# Reading the interface between a minibinder and ribosomal protein uL23

A methionine on a helix of our target lies at the heart of the site, with both helices of a 64-residue minibinder resting against it. The target is the large ribosomal subunit protein uL23 from Methanosarcinales.

Target sequence: MNAIRYPFITEKAMMLMDENKLQFVVDTRANKTQVENDVVKMYGFTVKSVCTMTTMKGLKKALVTFNETDAAHEIATRIGLV

Starting binder: SDRLDRLLMKMIRRIIRRARRKIERLIRSGGATIEDLEEVGRRARLKIATTIRVYLILLAQENQ

Backbone model:
Amino acid sequence: MNAIRYPFITEKAMMLMDENKLQFVVDTRANKTQVENDVVKMYGFTVKSVCTMTTMKGLKKALVTFNETDAAHEIATRIGLV
Amino acid sequence: SDRLDRLLMKMIRRIIRRARRKIERLIRSGGATIEDLEEVGRRARLKIATTIRVYLILLAQENQ
């Protein structure tokens, strides 16, 4: 099972990329470890931390912080191309 | 939107400012190579391009 459903792009995304962070909508059953592993598998960057949150609508979001300098910007470029 | 435009300009100015400060520190250190300076520029250009792309996606969404 892939925990990552799709990237979550909002106005905050520009500020978050500056902090080397991206948000994703993830499977509600996914834990932080599964999110980390799947992000590494999908994009090839290592993960510093994952913070998950569930909205009142039942969506689960993950805020992922990357180790490699500018990883968030590089991933965001790939998302924009797709 | 005026708000997205202001946010874009804020982020671009920040990227340029940080790149200029990094270049200045490298020159002051006395040990920086030309390759070190070129890398700072390359990374700044990547960040600016990525930021503009996110801005364009959000702008397109806003107009629908």

That methionine is the target's M14. Around it lie M15, M17 and H73, bordered by acidic E11, D18, D70 and E74. Every structure here, and every effect of a mutation, is inferred by computation rather than measured. Mutations always refer to the binder, and each candidate is built on the best design so far.

## 1. L7R

L7, on the binder's first helix, packs against the target's M14 and M15. Suppose it becomes arginine: what happens to binding?

Result: It is predicted to weaken. No reliable bound arrangement emerges, possibly because a charged group suits these greasy methionines poorly. We keep leucine.

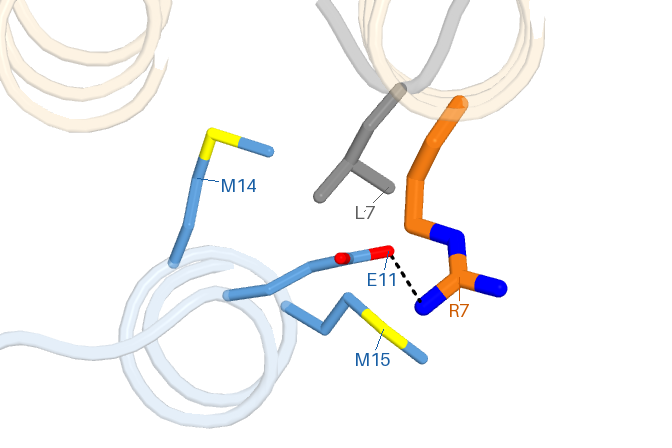
L7R near the target's E11, M14 and M15, with the old side chain gray, the new one orange and target residues blue. In every panel, a dashed line is a polar contact in that particular model; a bond that most other predictions lack is treated as absent in the text.

## 2. T51Y

T51, on the second helix, touches only the target's M14. Can tyrosine here out-bind the starting design?

Result: Yes, in the prediction it can, and T51Y is carried forward. The ring lies against the target's M14, M17 and H73, while the residue hydrogen-bonds to H73 and the backbone of M14 and D18. Tyrosine seems to fill space that threonine leaves open and anchor itself there.

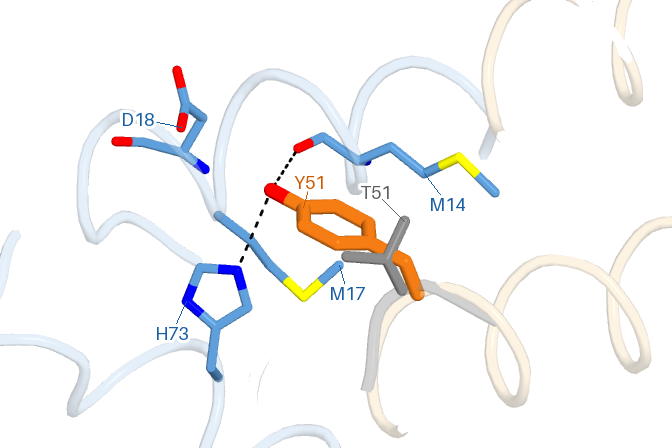
T51Y with the target's M14, M17, D18 and H73.

## 3. M11F

The binder's M11, on the first helix, rests on the target's M14, M15 and D18. Does phenylalanine cost us anything?

Result: No, predicted binding holds about level. The ring meets the same partners, suggesting that either hydrophobic side chain serves. Methionine stays.

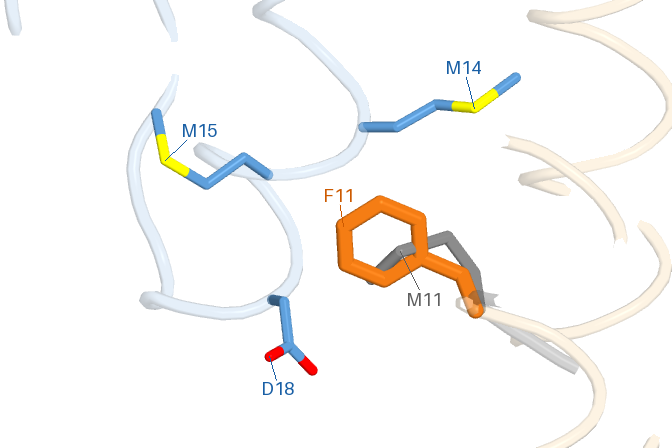
M11F with the target's M14, M15 and D18.

## 4. R3K and L7K

On the first helix, R3 forms a salt bridge with the target's E11, and L7 covers E11, M14 and M15. Would swapping both for lysine improve our hit?

Result: No, it is a predicted setback, and we keep neither. K3 finds no lasting partner, and K7 only hydrogen-bonds to the backbone of E11. The binder's L4 and M11 also lose packing. Uncovering the methionines may matter, but we cannot separate the two mutations.

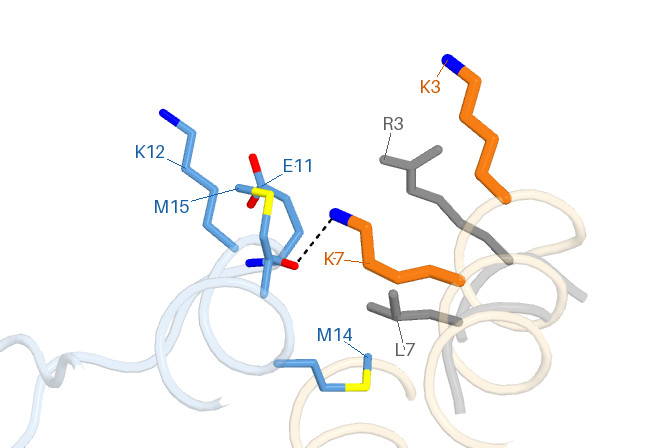
R3K and L7K with the target's E11, K12, M14 and M15.

## 5. L46R and Y51S

On the second helix, L46 grazes the target's E74 and T77, while Y51 packs and hydrogen-bonds around M14, M17, D18 and H73. Suppose they become arginine and serine: how does binding respond?

Result: It would probably weaken greatly, so both are dropped. The binder has no dependable placement. Losing the ring is a plausible cause, though this pair alone cannot establish that.

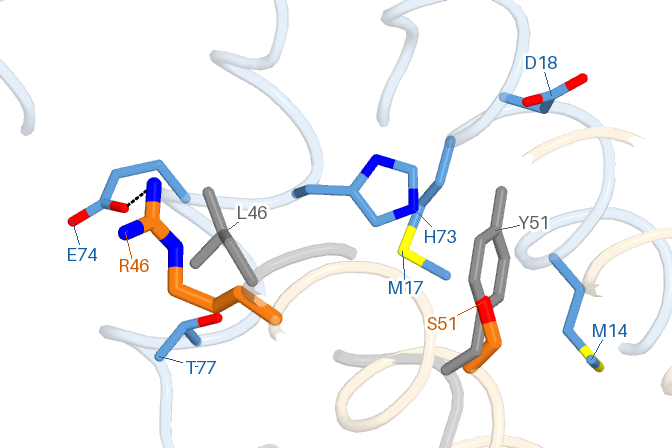
L46R and Y51S with the target's M14, M17, D18, H73, E74 and T77.

## 6. R43N

R43, on the second helix, makes a salt bridge with the target's D70. Can asparagine out-bind it?

Result: No, it is predicted to fall short, and arginine stays. N43 only brushes D70, and the binder's T50 loses contact with the target's M17. A short, neutral amide presumably lacks the reach and charge for this acid.

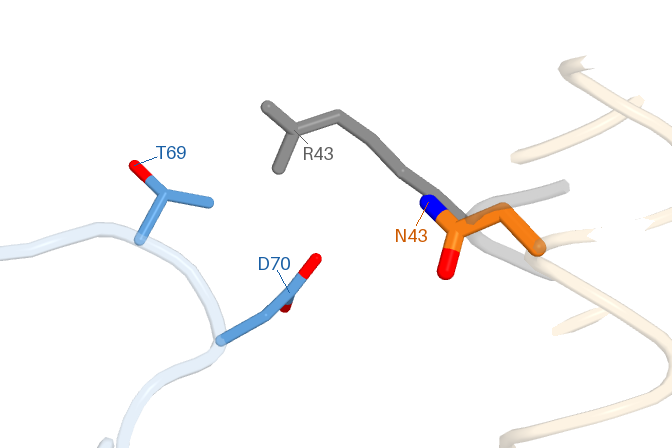
R43N with the target's T69 and D70.

## 7. L4Y

L4, early in the first helix, packs against the target's E11. Is there a price for putting tyrosine here?

Result: No, computed binding is about unchanged, and leucine is retained. Y4 hardly reaches E11, while the binder's R42, L46 and R53 gain contacts with the target's E74, H73 and L81, respectively. These distant shifts may offset the looser local fit.

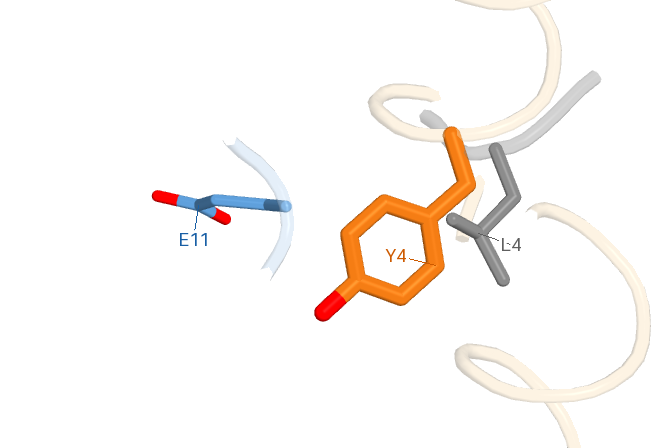
L4Y with the target's E11.

## 8. Y51F

The binder's Y51 packs on the target's M14, M17 and H73 and hydrogen-bonds to H73 and nearby backbone. Would phenylalanine, which lacks only the hydroxyl, be an upgrade?

Result: No, the prediction is a step backward, so tyrosine remains. F51 keeps the packing but none of the hydrogen bonds. The hydroxyl appears to add something the ring cannot supply.

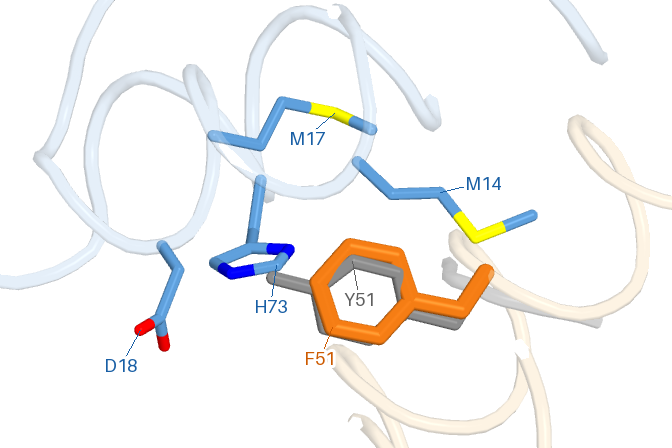
Y51F with the target's M14, M17, D18 and H73.

## 9. L46M and L58V

Along the second helix, L46 skims the target's E74 and T77, and L58 packs on I9, T10 and E11. Suppose we introduce methionine and valine, respectively: what follows?

Result: Binding would likely improve, and both mutations are carried forward. M46 settles against H73, E74 and T77. V58 keeps T10 and E11, while the binder's I57 and Q61 take up contact with I9, and its L8 reaches M14. A flexible chain at one spot and less bulk at the other may seat the helix better, but neither earns the credit alone.

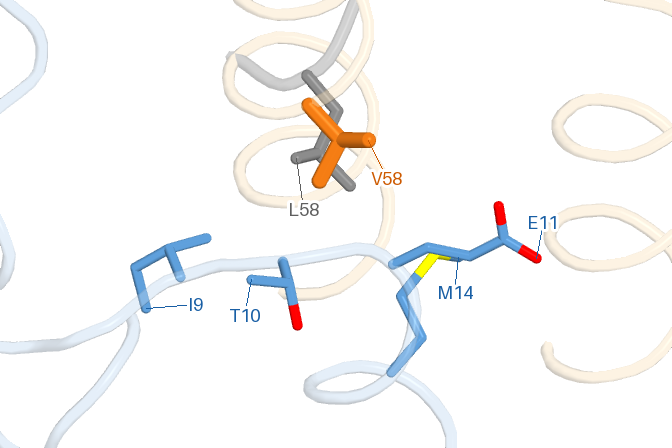
L58V with the target's I9, T10, E11 and M14.

## 10. L4Y on the updated design

The binder's L4 still rests on the target's E11. With M46 and V58 in place, can the tyrosine variant out-bind the best design so far?

Result: No, its predicted binding is weaker, and leucine stays. Y4 packs on E11 and M14, but the binder's L7 loses E11, and its T50 loses A76 and a hydrogen bond to the H73 backbone. The ring may nudge the binder out of position. A mutation's effect can depend on the surrounding sequence.

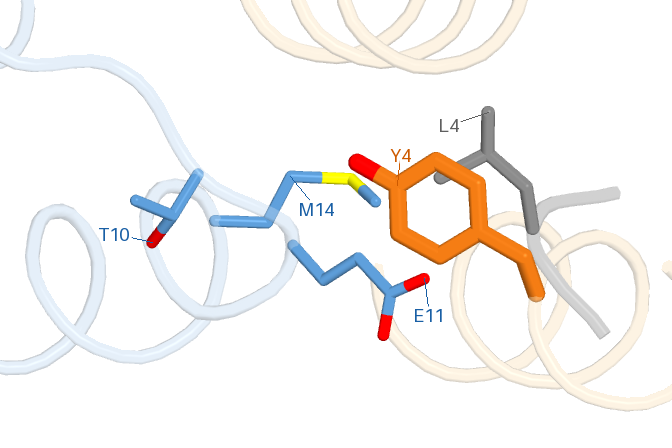
L4Y with the target's T10, E11 and M14.

## 11. R18N

The binder's R18, on the first helix, forms a salt bridge with the target's D18. Does asparagine cost us binding?

Result: Yes, a great deal in the prediction, so we keep arginine. N18 holds no steady contact, and the binder's M11 also leaves D18. This long, charged side chain probably secures one edge of the interface.

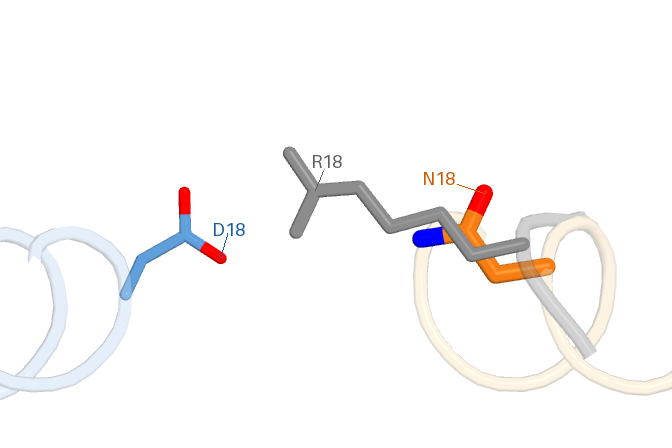
R18N with the target's D18.

## 12. R14F

One turn earlier, the binder's R14 also pairs with the target's D18. Would exchanging it for phenylalanine improve our hit?

Result: No, binding is expected to slip, and R14 stays. The ring finds no consistent partner, although the binder's M11 gains contact with the target's M14. The lost charge pairing is the likely reason.

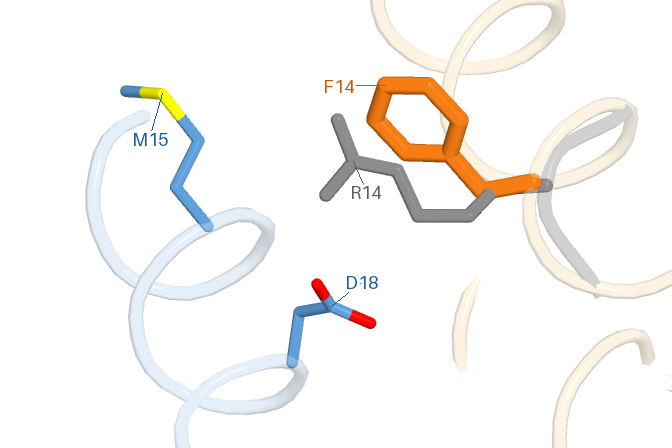
R14F with the target's M15 and D18.

## 13. Y51T

The binder's Y51 spans the target's M14, M17 and H73, with hydrogen bonds alongside. Suppose we restore the original threonine: what happens?

Result: Binding would probably fall sharply, so tyrosine is kept. T51 only grazes those residues, and the binder's T50 loses its bond to the H73 backbone. A hydroxyl on so short a side chain apparently cannot stand in for tyrosine's.

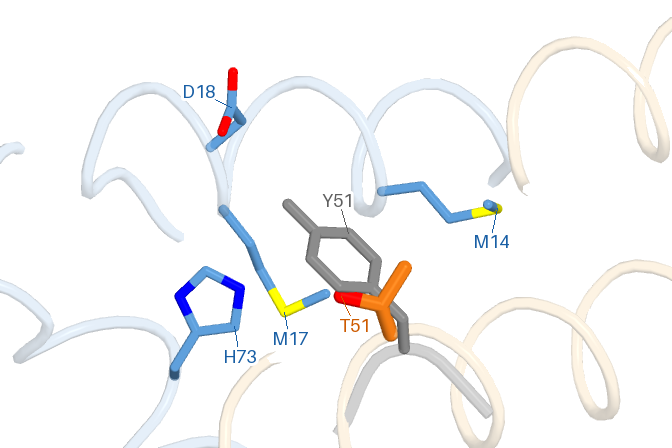
Y51T with the target's M14, M17, D18 and H73.

## 14. V54K

V54, on the second helix, sits against the target's M14 and M17. Can lysine out-bind it?

Result: No, it is predicted to fall far short, and valine remains. No trustworthy complex emerges. Lysine would probably crowd this hydrophobic spot and bury a charge without a partner.

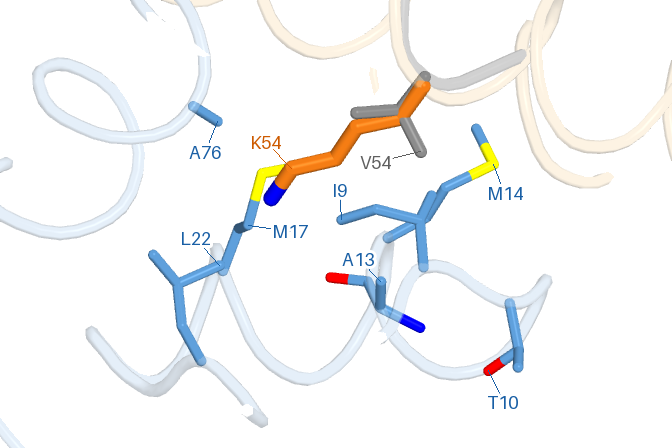
V54K laid onto the earlier design's pose, with target residues including A13, M14, M17 and A76.

## 15. Y51R

The ring of the binder's Y51 lies against the target's M14, M17 and H73, near D18. Arginine is also large and donates hydrogen bonds: does it cost anything?

Result: Yes, much of the predicted binding is lost, and Y51 stays. The binder's position becomes uncertain. Despite the nearby acid, this spot seems to prefer an uncharged ring.

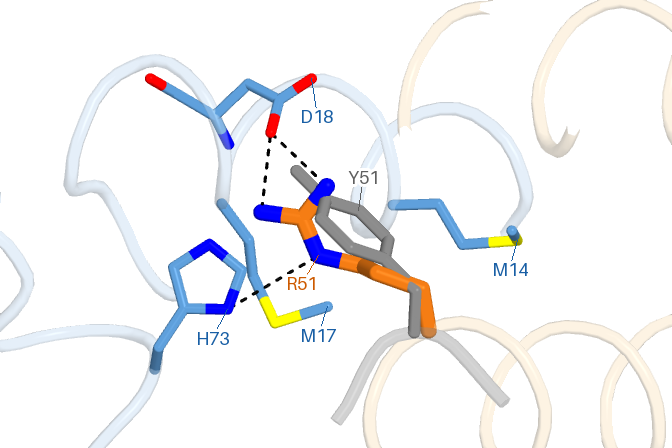
Y51R with the target's M14, M17, D18 and H73.

## 16. L7D and Q61M

The binder's L7 covers the target's E11, M14 and M15, while Q61, ending the second helix, hydrogen-bonds to the backbone of I9. Would aspartate and methionine, respectively, make a better hit?

Result: No, they bring a large predicted setback and are discarded. No convincing pose remains. Aspartate could repel E11, and methionine's side chain cannot replace glutamine's hydrogen bonding, so either or both may be responsible.

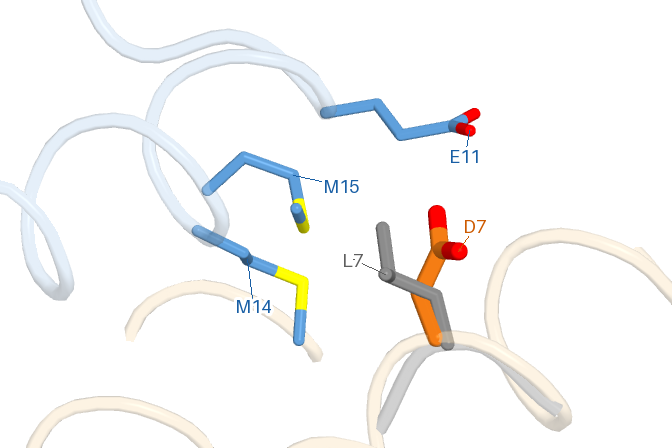
L7D laid onto the earlier design's pose, with the target's E11, M14 and M15.

## 17. Y51S

The binder's Y51 still packs on the target's M14, M17 and H73 and hydrogen-bonds there. Suppose serine replaces it, this time alone: what becomes of binding?

Result: It would likely weaken severely, so we retain tyrosine. The binder finds no reliable placement, probably because serine leaves the space unfilled. This mutation could by itself account for candidate 5, leaving L46R unjudged.

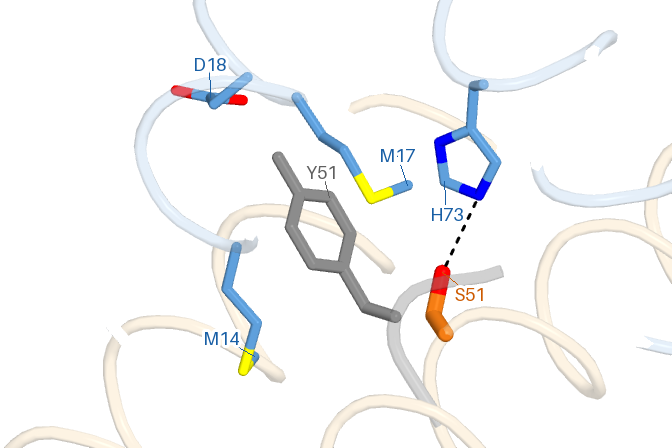
Y51S with the target's M14, M17, D18 and H73.

## 18. T50S

T50, on the second helix, packs on the target's M17, H73 and A76 and hydrogen-bonds to the H73 backbone. Can serine, one methyl group smaller, out-bind it?

Result: Yes, it is predicted to, and T50S is adopted. S50 keeps packing on H73 and A76 and hydrogen-bonds to H73, while Y51 gives up its own bond to that histidine. The binder's R42 gains a salt bridge with the target's E74, and its R53 reaches T77. Removing the methyl may let the helix settle more comfortably.

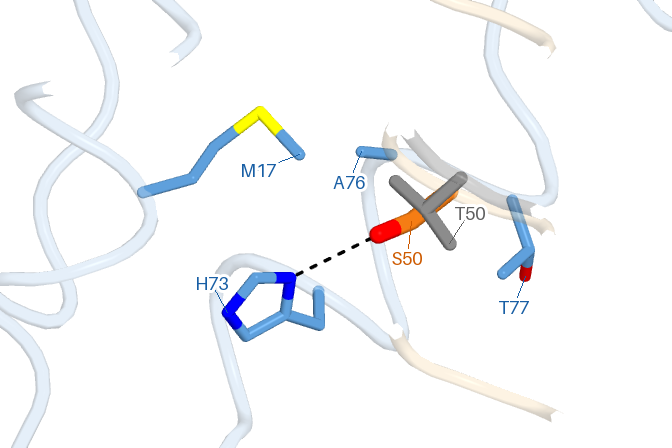
T50S with the target's M17, H73, A76 and T77.

## What this target wants

The best design overall carries L46M, T50S, T51Y and L58V. Its interface is confidently modelled, and its predicted binding is far better than the starting design's.

Final binder: SDRLDRLLMKMIRRIIRRARRKIERLIRSGGATIEDLEEVGRRARMKIASYIRVYLIVLAQENQ

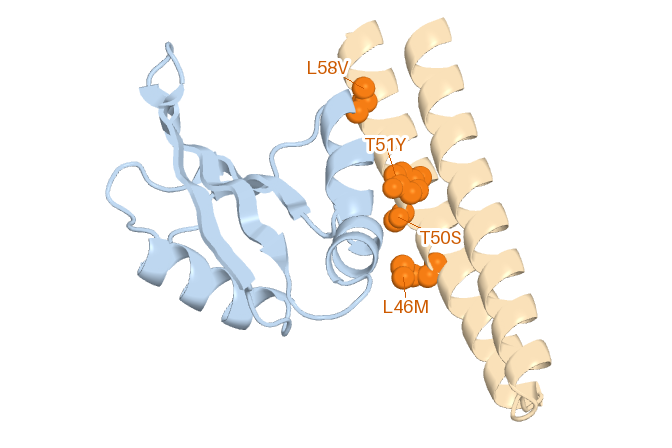
The final complex, with the target pale blue, the binder pale orange and side chains that differ from the start as orange spheres.

The predictions favor a hydrophobic center over the target's methionines: leucine at binder position 7, methionine or phenylalanine at 11, valine at 54 and especially tyrosine at 51, where both ring and hydroxyl appear to count. Serine is favored at 50, beside the target's H73, and M46 and V58 are favored as a pair.

Around that center, they favor arginines facing the target's acids, with binder R18 and R14 reaching D18 and R43 reaching D70. The binder's R3, R42 and K47 make further modelled salt bridges, though none is tested alone.

They argue against charge at binder positions 7, 51 and 54, small residues at 51, tyrosine at 4 once M46 and V58 are present, and neutral replacements for the arginines that meet D18 and D70.